# Designing a minibinder against a Flavobacteriaceae sensor of ECF-type sigma factor

The target was a sensor of ECF-type sigma factor from Flavobacteriaceae, possibly a single domain of it.

Target sequence: MNSLKNLTVIIFLFITTAFYSQKKDWDKIKSLKVAYFTEQLELTTNEAEAFWPVYNAYEKERYLLRKNGLDKLKNKMKDADSYSENEASKLLEDYLDFEEEEEELDKKFYASISKKITAKKTLKLIRAEEDFRRKLIREYRKKHTNKK

Starting binder sequence: SSEALAAEVISALISVLMMVLEEGVNSETLERAIRLIREAIEKVEKEGEEEMEELELQEINQYISYLNILKGMLPLLEASLEEAREEEAEEEAQ

The predicted pose of the binder on its target:
Amino acid sequence: MNSLKNLTVIIFLFITTAFYSQKKDWDKIKSLKVAYFTEQLELTTNEAEAFWPVYNAYEKERYLLRKNGLDKLKNKMKDADSYSENEASKLLEDYLDFEEEEEELDKKFYASISKKITAKKTLKLIRAEEDFRRKLIREYRKKHTNKK
Amino acid sequence: SSEALAAEVISALISVLMMVLEEGVNSETLERAIRLIREAIEKVEKEGEEEMEELELQEINQYISYLNILKGMLPLLEASLEEAREEEAEEEAQ
Repeated sequence: MNSLKNLTVIIFLFITTAFYSQKKDWDKIKSLKVAYFTEQLELTTNEAEAFWPVYNAYEKERYLLRKNGLDKLKNKMKDADSYSENEASKLLEDYLDFEEEEEELDKKFYASISKKITAKKTLKLIRAEEDFRRKLIREYRKKHTNKK
Repeated sequence: SSEALAAEVISALISVLMMVLEEGVNSETLERAIRLIREAIEKVEKEGEEEMEELELQEINQYISYLNILKGMLPLLEASLEEAREEEAEEEAQ
């Protein structure tokens, strides 16, 4: 059988395996984040048990809020030059409502988590989140830079 | 947006699969498939540079993963292209 005739099977297997590996990569990143935050915040076992369910729920809620709210707003804003004043005013109101909703979500989370792990560790969490995020951005930029 | 990016990447991968299914394995088809993948890589890289500072952690991981997938497909297509060119040259020599 000609190996070139099997290329479609090979491409299909590559695509399915690559997306399965993507799911495993996200699980690995989540595990690295757990280890990093536990170390940086010096979480006790009891604190970790209280922290992670609340943090994971917050992370999911924030992700969905931005997907359902911010992405839609950004798409509508691309057409803003064609809007009437009334349409622009409504879009601005929706944008401000989104910002208020996101701020309230964050405030609720940080108030709740500071009671579970202390305010000092909550401040460390804010820094640890940014530090971990920047590590991933550096990895992305390595991929972009290698193109040269 | 990340949804538009996902659709673009998936569309590119499916297009390559459909090209091979419909047009067969030959140098012309493979060259077009490689060009399509390279164009998708450029688009992902451009959008990533424009948006990366605003993305959530899960979205950053999606960009990295999409680049890995697209770039990983290139060696497969390039090896197949070289093989197809050799077979076509042998057929012309007969």

All structures and binding effects described here were inferred by computation, not measured.

## Contacts along the target's hydrophobic N-terminal helix

The starting binder was the first template, the best design so far, on which substitutions were made. The first candidate changed serine 80 to aspartate, glutamate 83 to arginine and glutamate 87 to glutamine. Only Ser80 had a steady partner, target Leu7. The set was predicted to weaken binding. Asp80 scarcely reached Leu7, plausibly because a charge suits that nonpolar surface poorly.

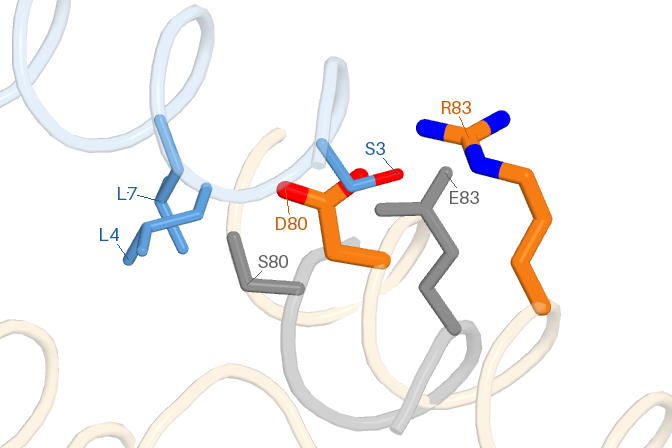
Serine 80 to aspartate and glutamate 83 to arginine (old side chains gray, new orange), with target Ser3, Leu4 and Leu7 in blue. Only one of the repeated predictions is pictured each time, with dashes for its possible hydrogen bonds; the text counts only contacts that most of the models share.

The next candidate changed leucine 17 to glutamine, glutamate 42 to aspartate and isoleucine 69 to tyrosine. Leu17 had touched target Thr8 and Ile11, Ile69 target Ala18 and Phe19, and Glu42 nothing steadily. The calculation disfavored it. Gln17 hydrogen-bonded to target Thr8, and Tyr69 to target Ala18 and Gln22, but these bonds may not have repaid the cost of removing polar groups from water.

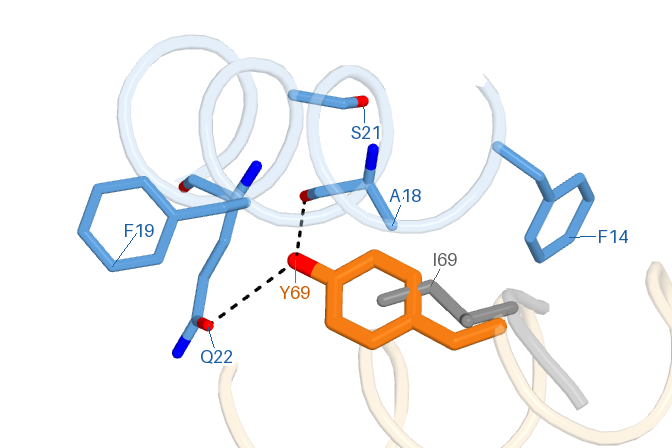
Isoleucine 69 to tyrosine, with target Ala18, Phe19 and Gln22.

Valine 20 to isoleucine, isoleucine 60 to leucine and methionine 73 to leucine altered residues resting, respectively, on target Leu7, on Leu136 and Ile137, and on Phe14 and Ile15. The result was computed to be unfavorable. Ile20 and Leu60 kept those partners, while Leu73 traded target Ile15 for Ile11, suggesting that shape mattered as well as hydrophobicity.

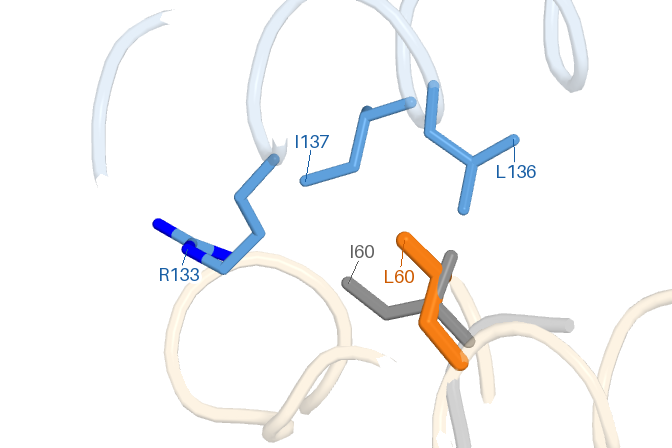
Isoleucine 60 to leucine, with target Arg133, Leu136 and Ile137.

## The binder's acidic loop and the start of helix 3

Glutamate 56 to tryptophan came with glutamine 58 to asparagine and leucine 76 to methionine. Glu56 had formed salt bridges with target Arg62 and Arg66; Gln58 had touched target Trp26 and Tyr63, and Leu76 target Leu7, Ile10 and Ile11. The candidate was predicted to diminish binding sharply. Trp56 lay against the arginines without balancing their charge, a likely cost. Asn58 lost target Tyr63, and Met76 exchanged target Leu7 for Phe14.

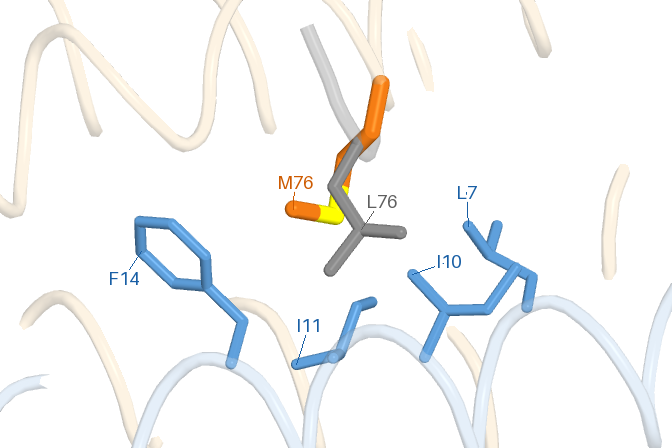
Leucine 76 to methionine, with target Leu7, Ile10, Ile11 and Phe14.

Next came leucine 57 to threonine, glutamine 58 to arginine and asparagine 61 to phenylalanine. All the old residues had touched target Trp26, with Leu57 also reaching target Lys33, Phe132, Arg133 and Leu136, Gln58 target Tyr63, and Asn61 target Ile29. The combination was predicted to strengthen binding and became the template. Thr57 kept target Phe132 and Leu136, Arg58 retained the glutamine's partners, and Phe61 spread across target Asp25, Lys28, Ile29, Leu32 and Leu136. Added nonpolar burial may have helped, although no substitution was tested alone.

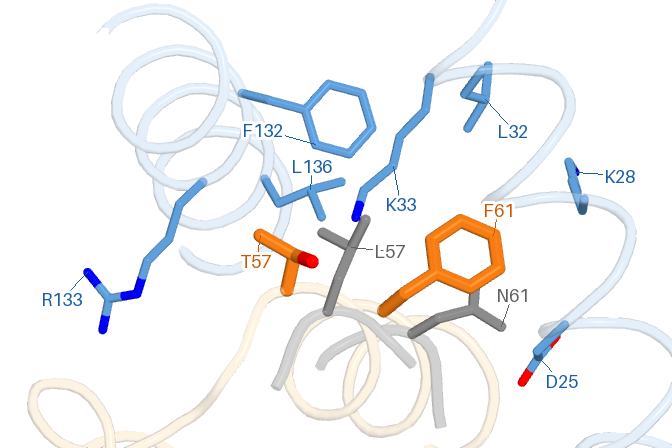
Leucine 57 to threonine and asparagine 61 to phenylalanine, with target Asp25, Leu32, Phe132 and Leu136.

Alanine 40 to leucine, away from the interface, accompanied arginine 58 to glutamate, beside target Trp26 and Tyr63, and tyrosine 63 to arginine, beside target Tyr140. Predicted binding was about unchanged, and the template stayed. Glu58 paired with target Lys33, a gain perhaps offset by its nearness to target Glu59 and by binder Arg63 only grazing Tyr140.

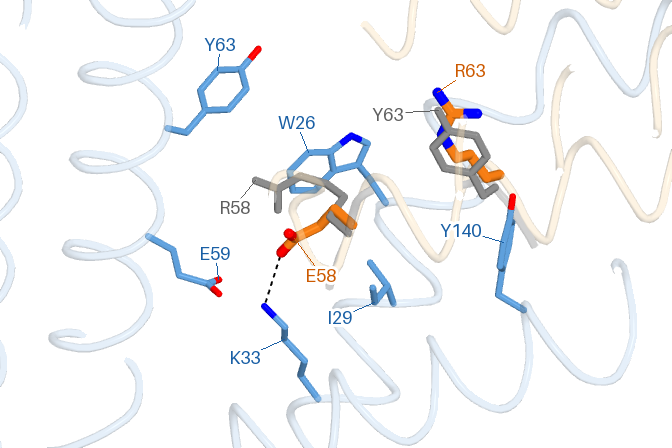
Arginine 58 to glutamate and tyrosine 63 to arginine, with target Trp26, Lys33, Glu59 and Tyr140.

## The faces of the binder's helices

Another candidate changed leucine 17 to isoleucine, glutamate 49 to leucine and glutamate 53 to tyrosine. Leu17 had contacted target Thr8, Ile11 and Ile15, Glu49 had paired with target Arg141, and Glu53 had brushed target Arg133. It was computed to be unfavorable. The binder shifted, Ile17 lost Thr8, and Tyr53 hydrogen-bonded to Arg141, possibly a poor replacement for the lost salt bridge.

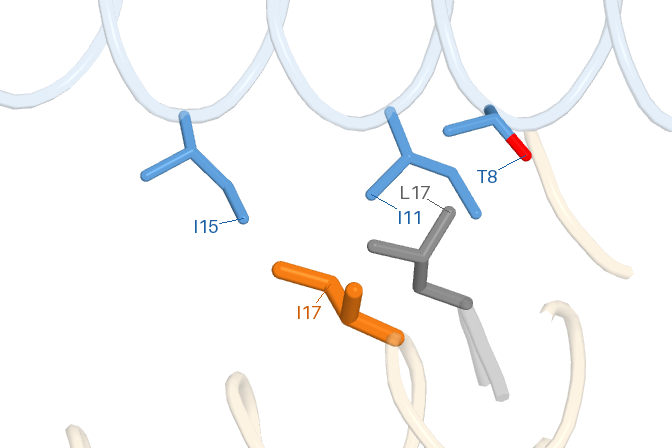
Leucine 17 to isoleucine, with target Thr8, Ile11 and Ile15.

Isoleucine 10 to methionine, glycine 48 to isoleucine and phenylalanine 61 to methionine followed. Ile10 had touched target Ala18 and Phe19, Gly48 had grazed target Tyr140, and Phe61 had covered the patch around target Ile29. The set was predicted to weaken binding. Met10 kept the same partners and Ile48 reached target Ile137, but Met61 lost target Asp25 and Lys28. The contacts did not single out a cause.

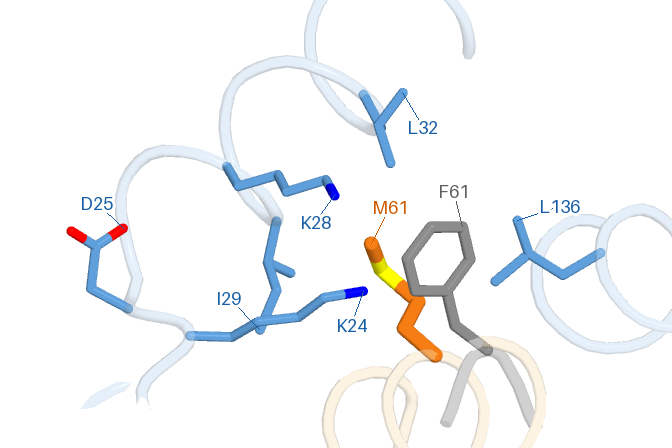
Phenylalanine 61 to methionine, with target Asp25, Lys28, Ile29 and Leu32.

Isoleucine 10 to phenylalanine, leucine 17 to tyrosine and leucine 21 to histidine replaced residues lining the target helix from Thr8 to Phe19. The calculation was essentially neutral, so the template stood. Phe10 added target Ile15 and Gln22, Tyr17 exchanged target Ile15 for Phe12, and His21 kept target Thr8. Contacts lost by binder Leu13 and Ile14 may have cancelled any gain.

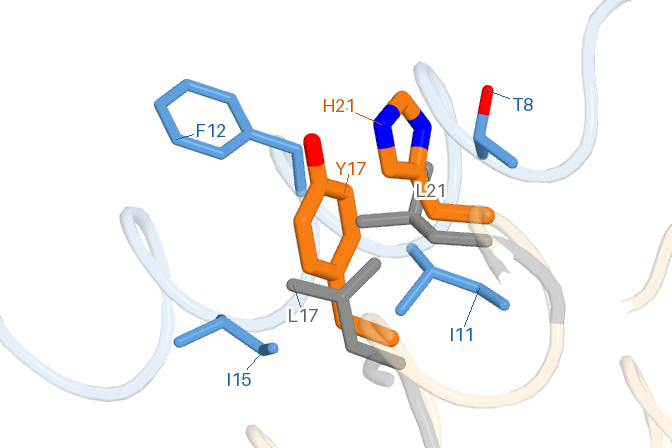
Leucine 17 to tyrosine and leucine 21 to histidine, with target Thr8, Ile11, Phe12 and Ile15.

Arginine 58 to glutamate returned with phenylalanine 61 to glutamine and lysine 71 to arginine. The old residues had contacted, respectively, target Trp26 and Tyr63, the target Ile29 patch, and the backbone of target Lys143. Predicted binding hardly moved, and nothing was carried forward. Glu58 kept Trp26, Gln61 touched Trp26 and Ile29, and Arg71 hydrogen-bonded to target His144. In this combination, the ring at binder position 61 appeared dispensable.

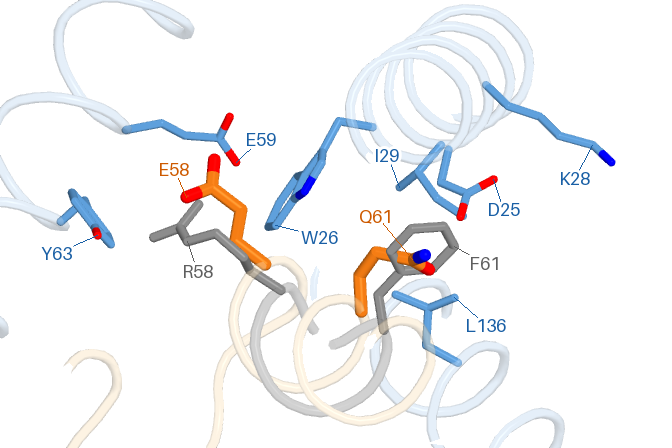
Phenylalanine 61 to glutamine and arginine 58 to glutamate, with target Trp26, Ile29 and Glu59.

The next candidate changed leucine 17 to alanine, glutamate 49 to alanine and isoleucine 64 to valine. Leu17 had met target Thr8, Ile11 and Ile15, Glu49 target Arg141, and Ile64 target Glu139 and Tyr140. It was predicted to diminish binding. Ala17 made only glancing contact, Ala49 had no steady partner, and Val64 kept only Tyr140, so the shorter side chains probably left surface uncovered.

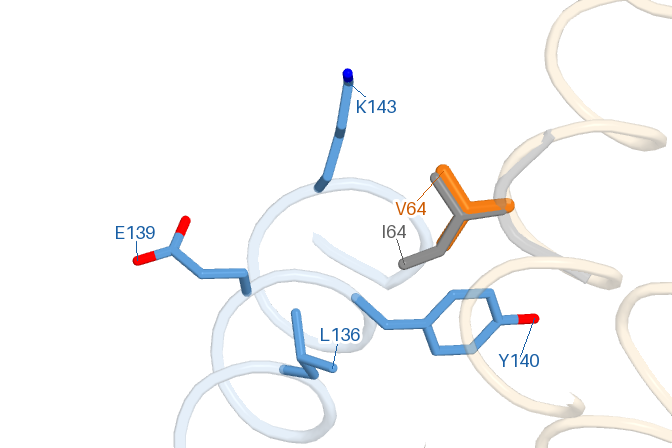
Isoleucine 64 to valine, with target Glu139 and Tyr140.

## Around target Gln22 and Tyr140

Leucine 13 to glycine was combined with phenylalanine 61 to leucine and glutamine 62 to aspartate. Leu13 had rested on target Phe14 and Ile15 and Phe61 on the target Ile29 patch, while Gln62 had skimmed target Gln22 and Asp25. The calculation strongly disfavored this candidate. Asp62 hydrogen-bonded to target Gln22 and Tyr63, but Leu61 lost target Leu32 and Leu136, and Gly13 offered almost no contact. Glycine may also have destabilized binder helix 1.

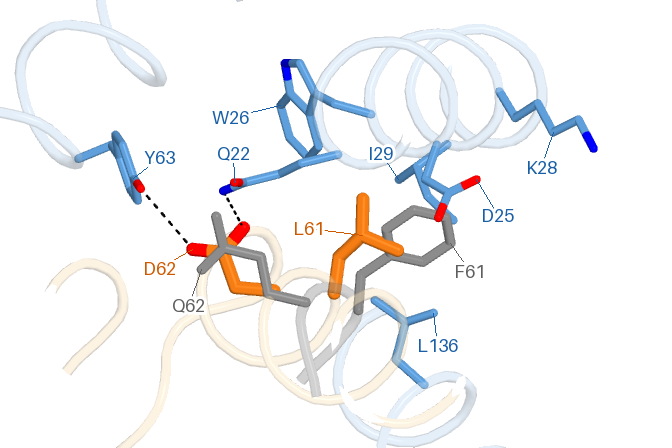
Phenylalanine 61 to leucine and glutamine 62 to aspartate, with target Gln22, Trp26, Ile29 and Tyr63.

Glutamine 62 to aspartate was then combined with tyrosine 63 to phenylalanine and serine 80 to alanine. Binder Tyr63 had leaned on target Tyr140, while Gln62 had only brushed target Gln22 and Asp25, and Ser80 target Leu7. This set was predicted to boost binding and became the template. Asp62 hydrogen-bonded to Gln22, Phe63 kept Tyr140, and Ala80 settled against Leu7, each plausibly matching its partner's polarity. Asp62 was therefore unlikely to explain the preceding loss by itself.

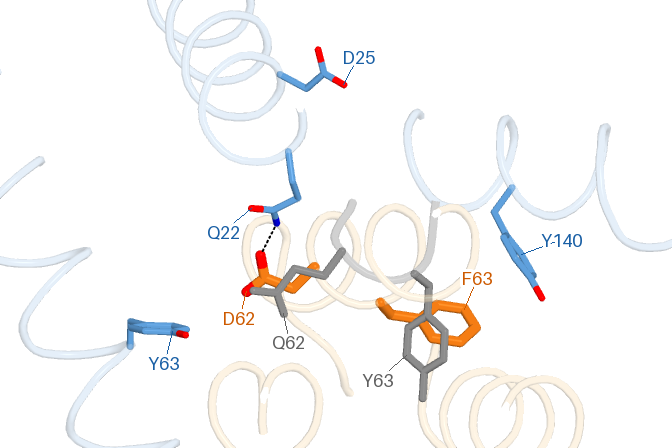
Glutamine 62 to aspartate and tyrosine 63 to phenylalanine, with target Gln22, Asp25, Tyr63 and Tyr140.

Leucine 30 to tryptophan, glutamate 54 to tyrosine and isoleucine 64 to tryptophan came next. Leu30 had grazed target Leu7, Glu54 had bonded with target Arg66 and Lys74, and Ile64 had touched target Tyr140. They were computed to be unfavorable. Trp30 reached target Ile11 and Trp64 stretched from target Leu136 to His144. Losing the Lys74 salt bridge, and binder Leu17's hold on target Thr8 and Ile11, may have outweighed these additions.

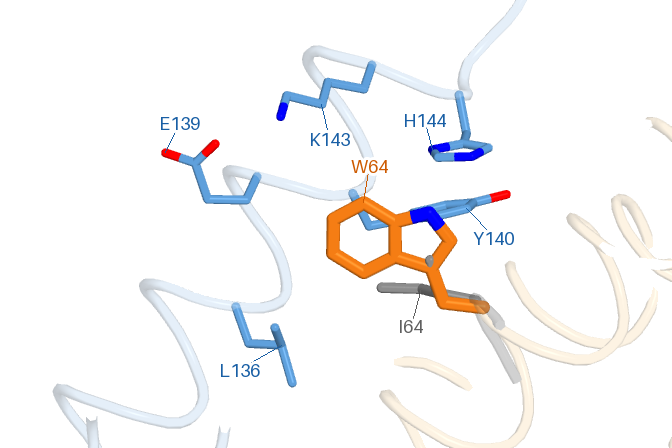
Isoleucine 64 to tryptophan, with target Leu136, Tyr140 and His144.

Another candidate changed leucine 13 to tyrosine, aspartate 62 to glutamate and phenylalanine 63 to tyrosine. Leu13 had contacted target Ile15 and Phe19, Asp62 target Gln22, and Phe63 target Tyr140. It was predicted to weaken binding greatly. Although binder Tyr63 hydrogen-bonded to Tyr140, Tyr13 traded target Phe19 for Ile11, and Glu62 left Gln22 for target Tyr63. Contacts changed along binder helix 1, suggesting that Tyr13 fitted poorly.

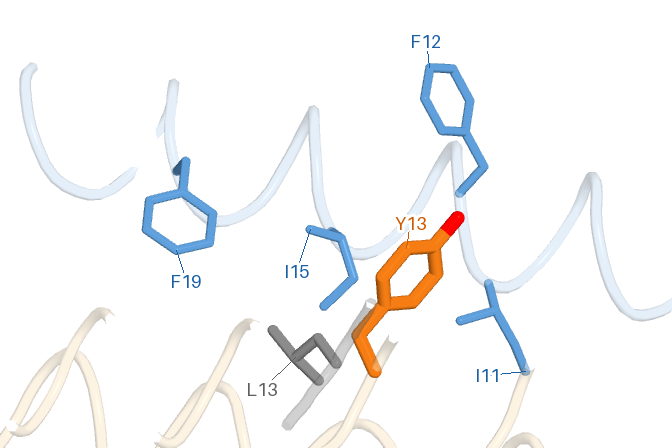
Leucine 13 to tyrosine, with target Ile11, Ile15 and Phe19.

## The target's arginines and their neighbors

Glutamate 53 to tryptophan accompanied aspartate 62 to methionine and phenylalanine 63 to leucine. Glu53 had bridged target Arg133 and Arg141, Asp62 had bonded to target Gln22, and Phe63 had touched target Tyr140. The result was computed to be highly unfavorable. Trp53 lay on target Ile137 without the salt bridges, Met62 had no steady partner, and Leu63 kept Tyr140. Lost polar pairing probably contributed.

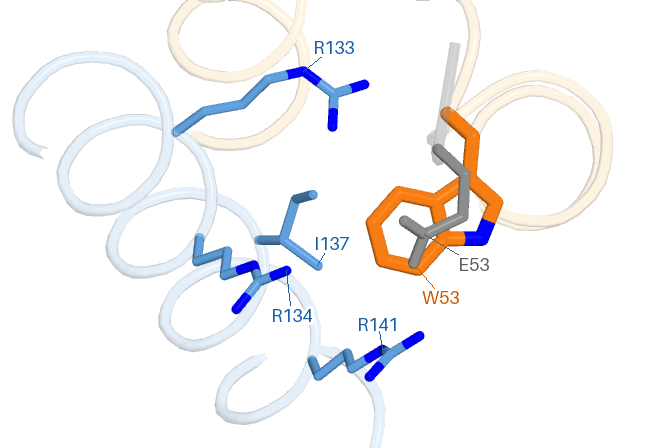
Glutamate 53 to tryptophan, with target Arg133, Ile137 and Arg141.

Glutamate 56 to threonine and glutamate 59 to valine were tried with phenylalanine 63 to leucine. Both glutamates had paired with target Arg66, Glu56 also with target Arg62, and Phe63 had touched target Tyr140. The set was predicted to diminish binding severely. Leu63 retained Tyr140, but Thr56 and Val59 made no lasting contact and the binder shifted, suggesting that the acids had helped anchor it.

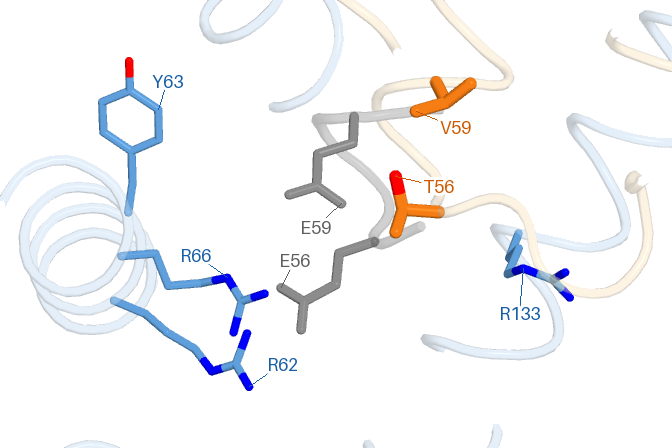
Glutamate 56 to threonine and glutamate 59 to valine, with target Arg62 and Arg66.

Isoleucine 14 to threonine, arginine 58 to histidine and aspartate 62 to glutamate formed another candidate. Ile14 had lacked a steady partner, Arg58 had touched target Trp26 and Tyr63, and Asp62 had bonded to target Gln22. The calculation disfavored it. Thr14 remained unengaged and His58 kept the arginine's partners, while Glu62 again turned to target Tyr63, perhaps being too long to suit Gln22.

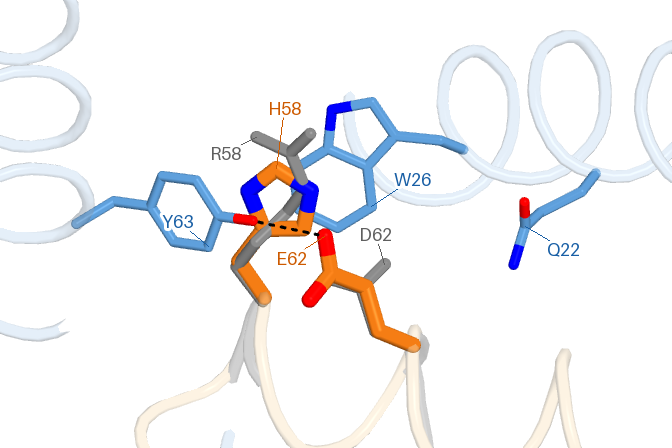
Arginine 58 to histidine and aspartate 62 to glutamate, with target Gln22, Trp26 and Tyr63.

## The whole interface

The best design carried Thr57, Arg58, Phe61, Asp62, Phe63 and Ala80. Together these substitutions were predicted to strengthen binding greatly over the start, with a confidently modelled interface.

Final binder sequence: SSEALAAEVISALISVLMMVLEEGVNSETLERAIRLIREAIEKVEKEGEEEMEELETREIFDFISYLNILKGMLPLLEAALEEAREEEAEEEAQ

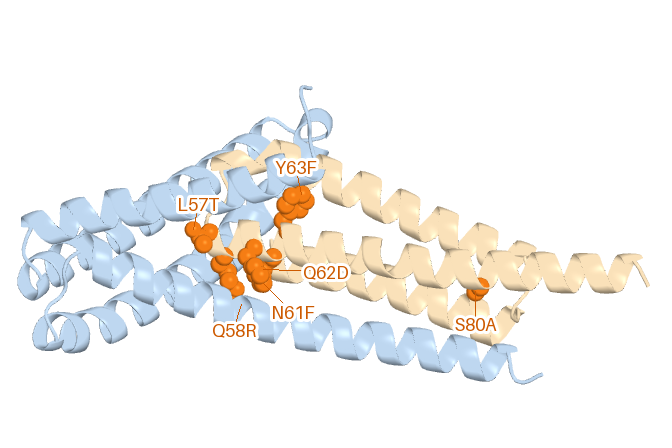
The final complex, with the target pale blue, the binder pale orange and side chains that differ from the start as orange spheres.

Because substitutions came in groups, preferences at single positions remained inferences. Along the target's N-terminal helix, the predictions favored nonpolar binder residues, notably Leu13, Leu17, Ile69 and a small Ala80. Opposite the target's arginines and Lys74, they favored glutamates at binder positions 53, 54, 56 and 59. In binder helix 3, they favored Ile60 on target Leu136 and Ile137, Phe63 and Ile64 on target Tyr140, and the short Asp62 beside target Gln22. Binder Arg58 and Phe61 covered the region around target Trp26, although some polar replacements were tolerated.

The calculations argued against removing the binder's salt-bridging acids, placing glycine or tyrosine at position 13, shrinking position 17, resizing position 64, lengthening position 62 or setting an acid against target Leu7.